Biochemist: The target is a DUF302 domain-containing protein from Gammaproteobacteria: MYEFNLTLDLPFEQALEKVREALMSEHLGIVSEVDVQAIFKAKMDKDIPPYRILGACNPKLADRVLSVEPNAGTLLPCNLVLRDAGDDKTVVSFMDPVAVLGLSESAEVRAVAEEARDKLQRVVAGLGG

The starting nanobody, numbered sequentially rather than by an antibody scheme, is: QVQLQESGGGLVQAGGSLRLSCAASERLNSRGYMGWFRQAPGREREFLAQIRWSSGSAYYAESVKDRTTISRDNAKNTVYLEMNNLNADDTGIYFCAAWQTGDGPTGEIKFYWGQGTQVTVSS

Co-folded model of the target and the binder:
Amino acid sequence: MYEFNLTLDLPFEQALEKVREALMSEHLGIVSEVDVQAIFKAKMDKDIPPYRILGACNPKLADRVLSVEPNAGTLLPCNLVLRDAGDDKTVVSFMDPVAVLGLSESAEVRAVAEEARDKLQRVVAGLGG
Amino acid sequence: QVQLQESGGGLVQAGGSLRLSCAASERLNSRGYMGWFRQAPGREREFLAQIRWSSGSAYYAESVKDRTTISRDNAKNTVYLEMNNLNADDTGIYFCAAWQTGDGPTGEIKFYWGQGTQVTVSS
């Protein structure tokens, strides 16, 4: 499976704040953000619940990947999704780095993938705990 | 549904050690993790250590890494926490946790918590 997810008992904006804090505590910076709700409204006049794609990056881990496989940037950053699930609940879905970076045959890229997964799973434990 | 049972808590002298165990009622899958947290009265739950079940790879909170060891026994579905050189700030309820991706169609994470075991450090 290419992702792992959990549901927070928080409305979307509060969940987003919690997720930002959890990522920062693990030294994951947000390097990109896509507001899909706003884009769908602007481009198609379509109303959807809040849906946000965040790109999370630890620069040291990214450097190790790109140093041995420059084109692996097509598999980066570690994207995650926050989406409103109704009833004051928000789903947070993380890209599984082992599944995605495991497409590489490089032992170093696969080792980074394991470290990244462990780091994201600590974020998950902090949010679920 | 995984049930977790902590044991090994109690009264410990300052400078002493604790050894906690946590038995899981079922085997974790290859994507599973177990960990230890603690909570002092009036404080938030604090992460202490995590272990990746498949490999035994461990990670520790910076504040305790110099005196803490997490380990596992695959045959017993049991995780252990050893912590040395205890002081009064180590008093609290220690919780075992397990989390893993379920067998469903998505990567939904299932969380399981033990009831906690009290550790009290006397001076």

Structural biologist: All structures and outcomes here are computed predictions, with no binding measurements behind them.

Biochemist: What does the nanobody mutant with Y33R in CDR1 and W99M in CDR3 do?

Structural biologist: Predicted binding is far weaker, and the complex cannot be placed reliably. Y33 hydrogen-bonds to target D118 and rests against Q121, while W99 hydrogen-bonds to Q121 and covers A125. Losing both rings probably undermines the hold on this helix.

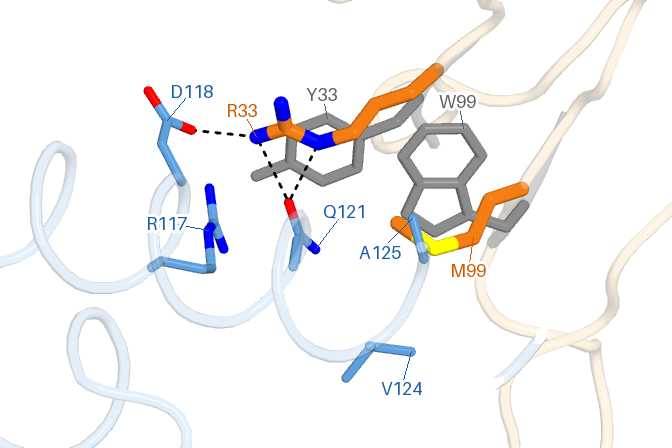
Y33R and W99M near target D118, Q121 and A125, with old side chains gray, new ones orange and target residues blue. Dashes in these pictures mark polar contacts in a single prediction; some don't hold up in repeat predictions, and the text doesn't count them.

Biochemist: What about P105M with F111V, both in CDR3?

Structural biologist: The pair is predicted to be harmful. Either residue at 105 only grazes target M1. F111 lies against target L6, V124, A125 and G128, whereas the shorter valine reaches only G128, which may explain the loss. Hydrogen bonds from nanobody Q50 and G107 also disappear.

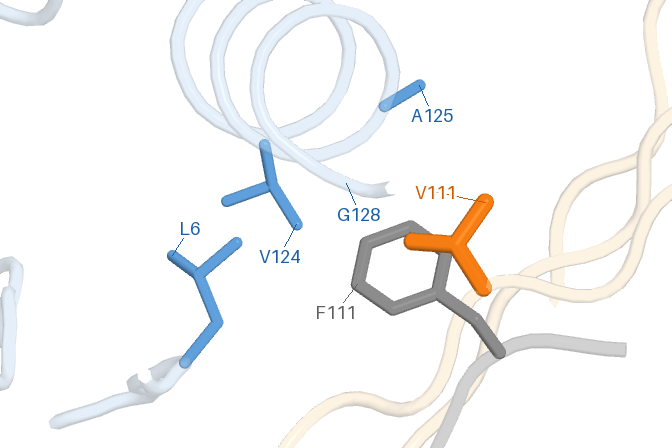
F111V beside target L6, V124, A125 and G128.

Biochemist: And F111Q alone?

Structural biologist: Predicted binding is stronger, so this becomes the baseline. Glutamine keeps the G128 contact and hydrogen-bonds to the backbone of target A125 and G129. Helix ends expose backbone carbonyls, so an amide plausibly repays the lost aromatic packing.

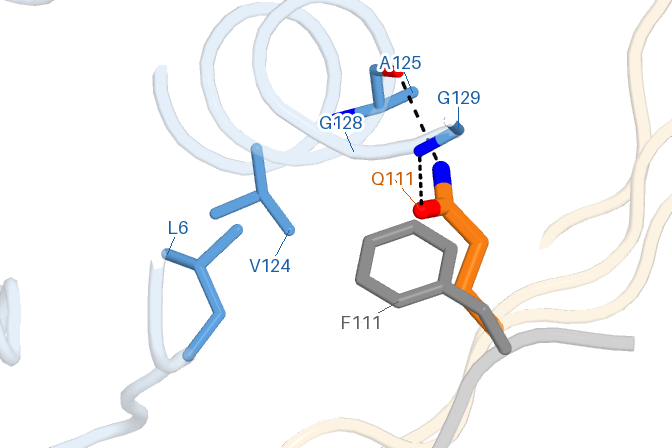
F111Q with target V124, A125, G128 and G129.

Biochemist: How does R52K in CDR2 fare alongside G107Q in CDR3?

Structural biologist: It is predicted to be very harmful, leaving no dependable binding mode. In the baseline, R52 forms salt bridges with target E114 and D118, and the G107 backbone hydrogen-bonds to strand residues E3 and N5. Lysine keeps the charge but changes its geometry, and glutamine restricts the backbone. Either could matter.

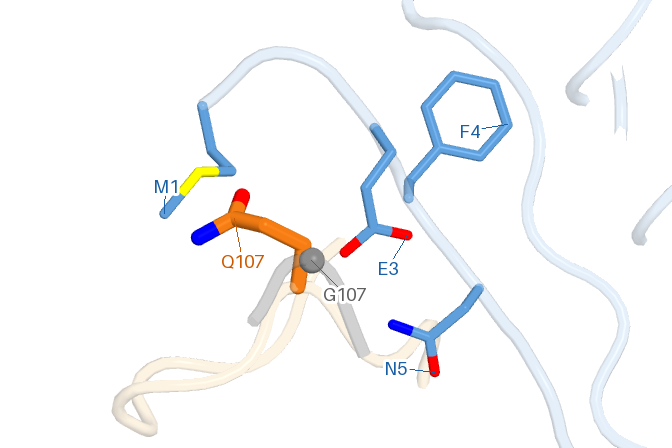
G107Q beside target E3, F4 and N5.

Biochemist: Suppose G107Q is paired with Y33R?

Structural biologist: Predicted binding falls sharply, and the nanobody's position is uncertain. Arginine might seem suited to target D118, but it replaces the ring of Y33 and brings positive charge near target R117. With the strand contact at 107 also altered, the cause stays ambiguous.

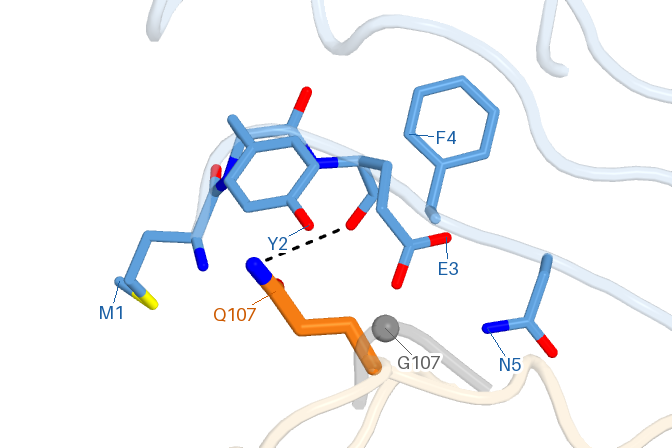
G107Q with target residues M1 through N5.

Biochemist: What happens with R52N and S57T in CDR2?

Structural biologist: Together they are predicted to be helpful, and both join the baseline. N52 trades the salt bridges to target E114 and D118 for a hydrogen bond to D118, while residue 57 only brushes D118 before and after. The contacts don't explain the gain, but those salt bridges appear dispensable.

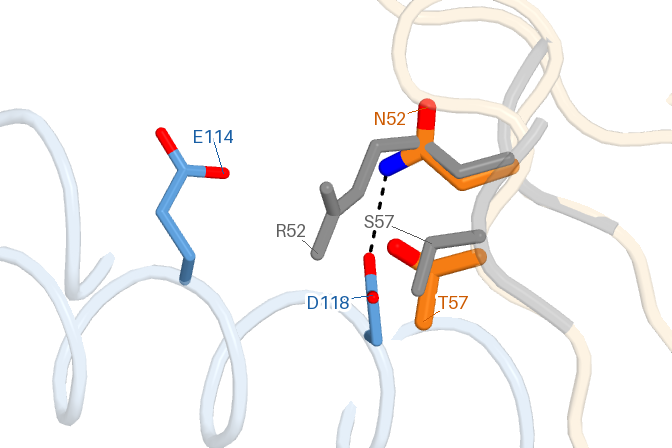
R52N and S57T near target E114 and D118.

Biochemist: What does G107I do by itself?

Structural biologist: This substitution is predicted to be very harmful, and no well-defined complex emerges. G107 lies backbone to backbone with target N5 and also bonds to E3. A branched side chain may crowd that approach or disfavor the loop shape glycine allows.

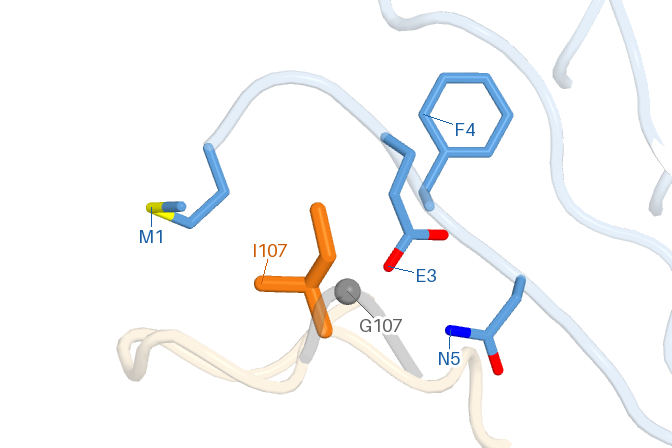
G107I beside target E3, F4 and N5.

Biochemist: How about Y59M in CDR2 with Q111W?

Structural biologist: Predicted binding strengthens, and both are carried forward. Y59 contacts only target R122, whereas flexible methionine lies along D118, K119 and R122. W111 gives up glutamine's hydrogen bond to G129 but covers V124, G128 and G129, where glycines let a flat ring approach closely. Broader packing at either site may outweigh the lost bonds, which include one each from nanobody Q50 and W99.

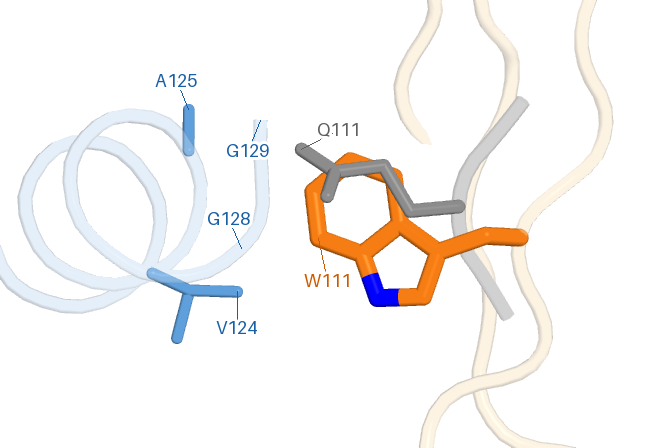
Q111W with target V124, A125, G128 and G129.

Biochemist: And Y33E with E108P in CDR3?

Structural biologist: The mutant has much weaker predicted binding and no trustworthy placement. Glutamate swaps Y33's hydrogen bond donor for a negative charge facing target D118. E108 hardly meets target N5, but proline could distort the backbone between G107 and I109, both of which pair with the strand.

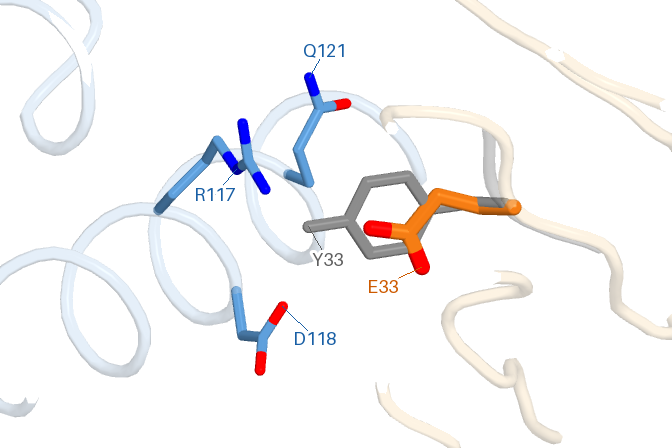
Y33E laid onto the baseline pose, near target R117, D118 and Q121.

Biochemist: What comes of T106S with G107Q in CDR3?

Structural biologist: The combination is predicted to be harmful. S106 loses threonine's hydrogen bond to target N5. Q107 keeps the backbone pairing with N5 and leans on M1 and E3, but loses the bond to E3. So a side chain can fit here, though perhaps at a cost.

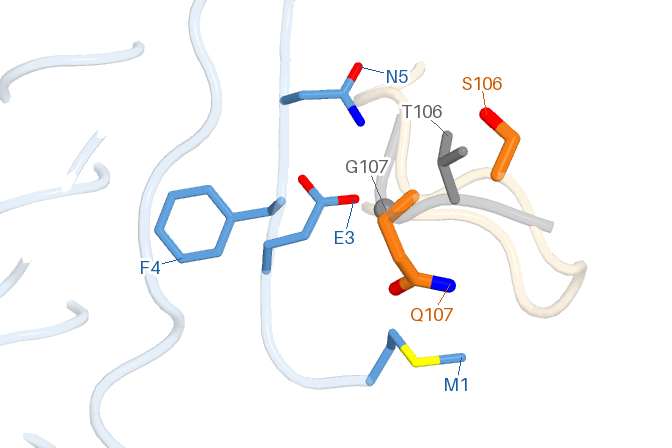
T106S and G107Q beside target M1, E3, F4 and N5.

Biochemist: What about Q50H in CDR2 with W111Y?

Structural biologist: Predicted binding drops steeply. Q50 hydrogen-bonds to the backbone of target D118 and rests on R122, but histidine scarcely reaches either. Y111 contacts L6 and G128 and bonds to the V124 backbone, while losing G129. Since tyrosine stays engaged, I suspect position 50, though this mutant cannot separate them.

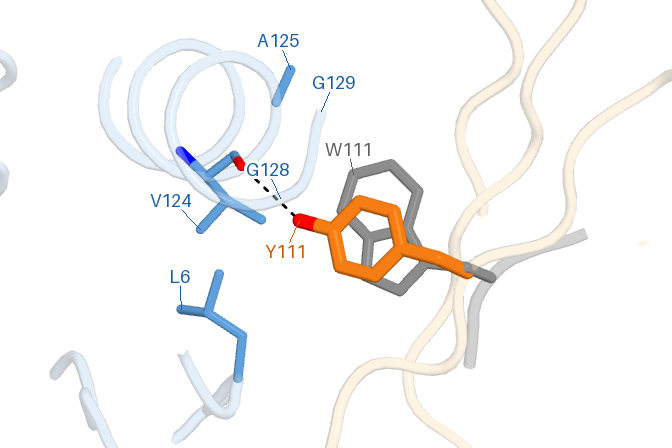
W111Y with target L6, V124, G128 and G129.

Biochemist: How do T106Y and E108L in CDR3 fare?

Structural biologist: They are predicted to be strongly harmful, with the binding mode left unresolved. Tyrosine replaces the small threonine that hydrogen-bonds to target N5, and leucine replaces a glutamate that barely engages it. Bulky, more hydrophobic neighbors may disturb the loop around G107.

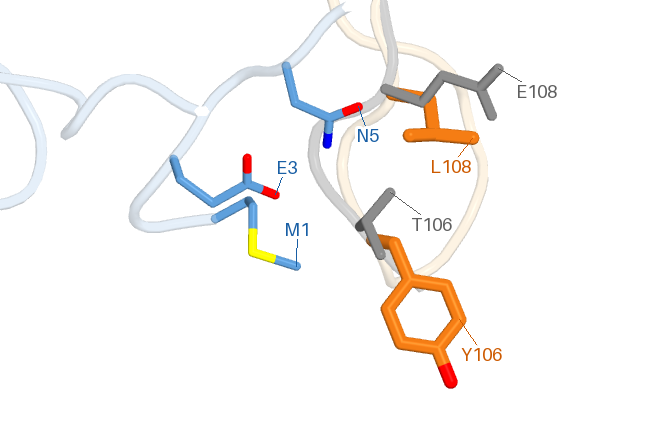
T106Y and E108L laid onto the baseline pose, near target M1, E3 and N5.

Biochemist: And P105V with I109S, in the same loop?

Structural biologist: Much weaker binding is predicted, without a credible arrangement of the chains. P105 only skims target M1, but I109 pairs with the N5 backbone and nestles against F4 and V124, bridging strand and helix. Small, polar serine probably cannot fill that space, although losing proline's rigidity may contribute.

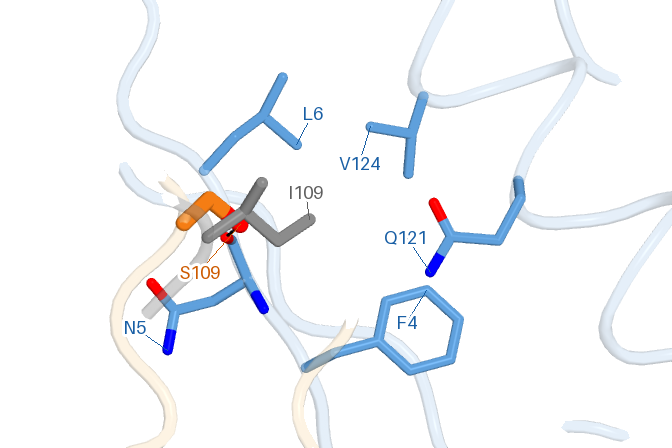
I109S beside target F4, N5 and V124.

Biochemist: What does G107S with E108N do?

Structural biologist: That mutant is predicted to be very harmful. S107 keeps the pairing with target N5, bonds to the E3 backbone and touches M1 and F4. N108 gains a hydrogen bond to N5, while nanobody T106 loses its own. These contacts don't account for so large a drop.

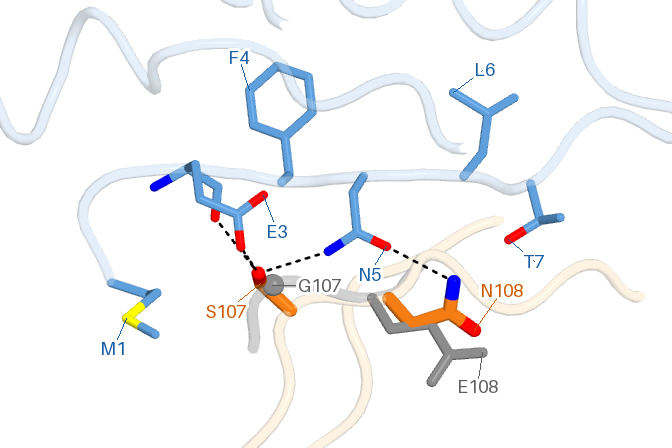
G107S and E108N beside target residues M1, E3, F4 and N5.

Biochemist: How about T57N with W111S?

Structural biologist: Predicted binding is weaker. Residue 57 remains marginal to target D118, while serine loses tryptophan's contacts with V124, G128 and G129, and nanobody F47 loses touch with A125. New hydrogen bonds from Y60 and W99 apparently don't compensate for uncovering the helix end.

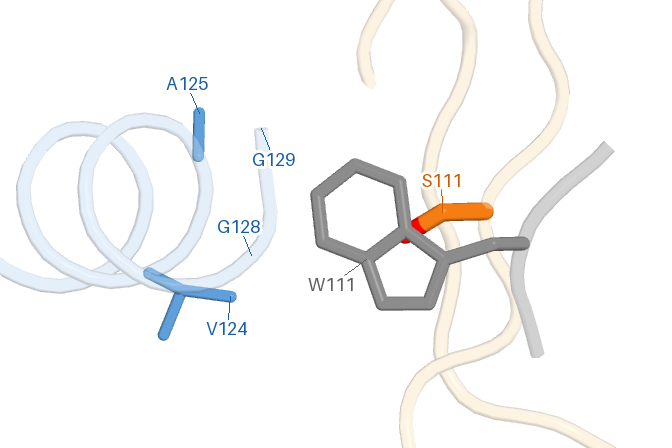
W111S with target V124, A125, G128 and G129.

Biochemist: Which design comes out best overall?

Structural biologist: The one carrying R52N, S57T, Y59M and F111W, with a confidently modelled interface and far stronger predicted binding than the start: QVQLQESGGGLVQAGGSLRLSCAASERLNSRGYMGWFRQAPGREREFLAQINWSSGTAMYAESVKDRTTISRDNAKNTVYLEMNNLNADDTGIYFCAAWQTGDGPTGEIKWYWGQGTQVTVSS

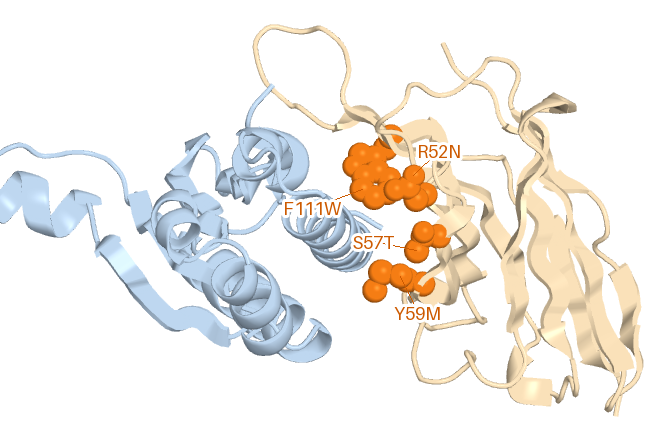
The final complex, with the target pale blue, the nanobody pale orange and side chains that differ from the start as orange spheres.

Biochemist: So what does this target want from a binder?

Structural biologist: The predictions favor gripping both its N-terminal strand and its C-terminal helix. At the strand, they favor a small hydrogen-bonding T106, glycine at 107 and a hydrophobic I109 bridging target F4 and V124.

Along the helix, target D118 takes neutral hydrogen bond donors from Y33, Q50 and N52. W99 engages Q121 and A125, while M59 and framework F47 lie against R122. The helix end suits a side chain at 111 long enough to bond to it or cover it, as glutamine and tryptophan do, with framework F37, R45 and W113 also meeting G129.

They argue against charge at 33, histidine at 50, small residues at 109 or 111, and changes across 106 to 108. Of those warnings, only G107I rests on a lone substitution, and the others are inferred from pairs.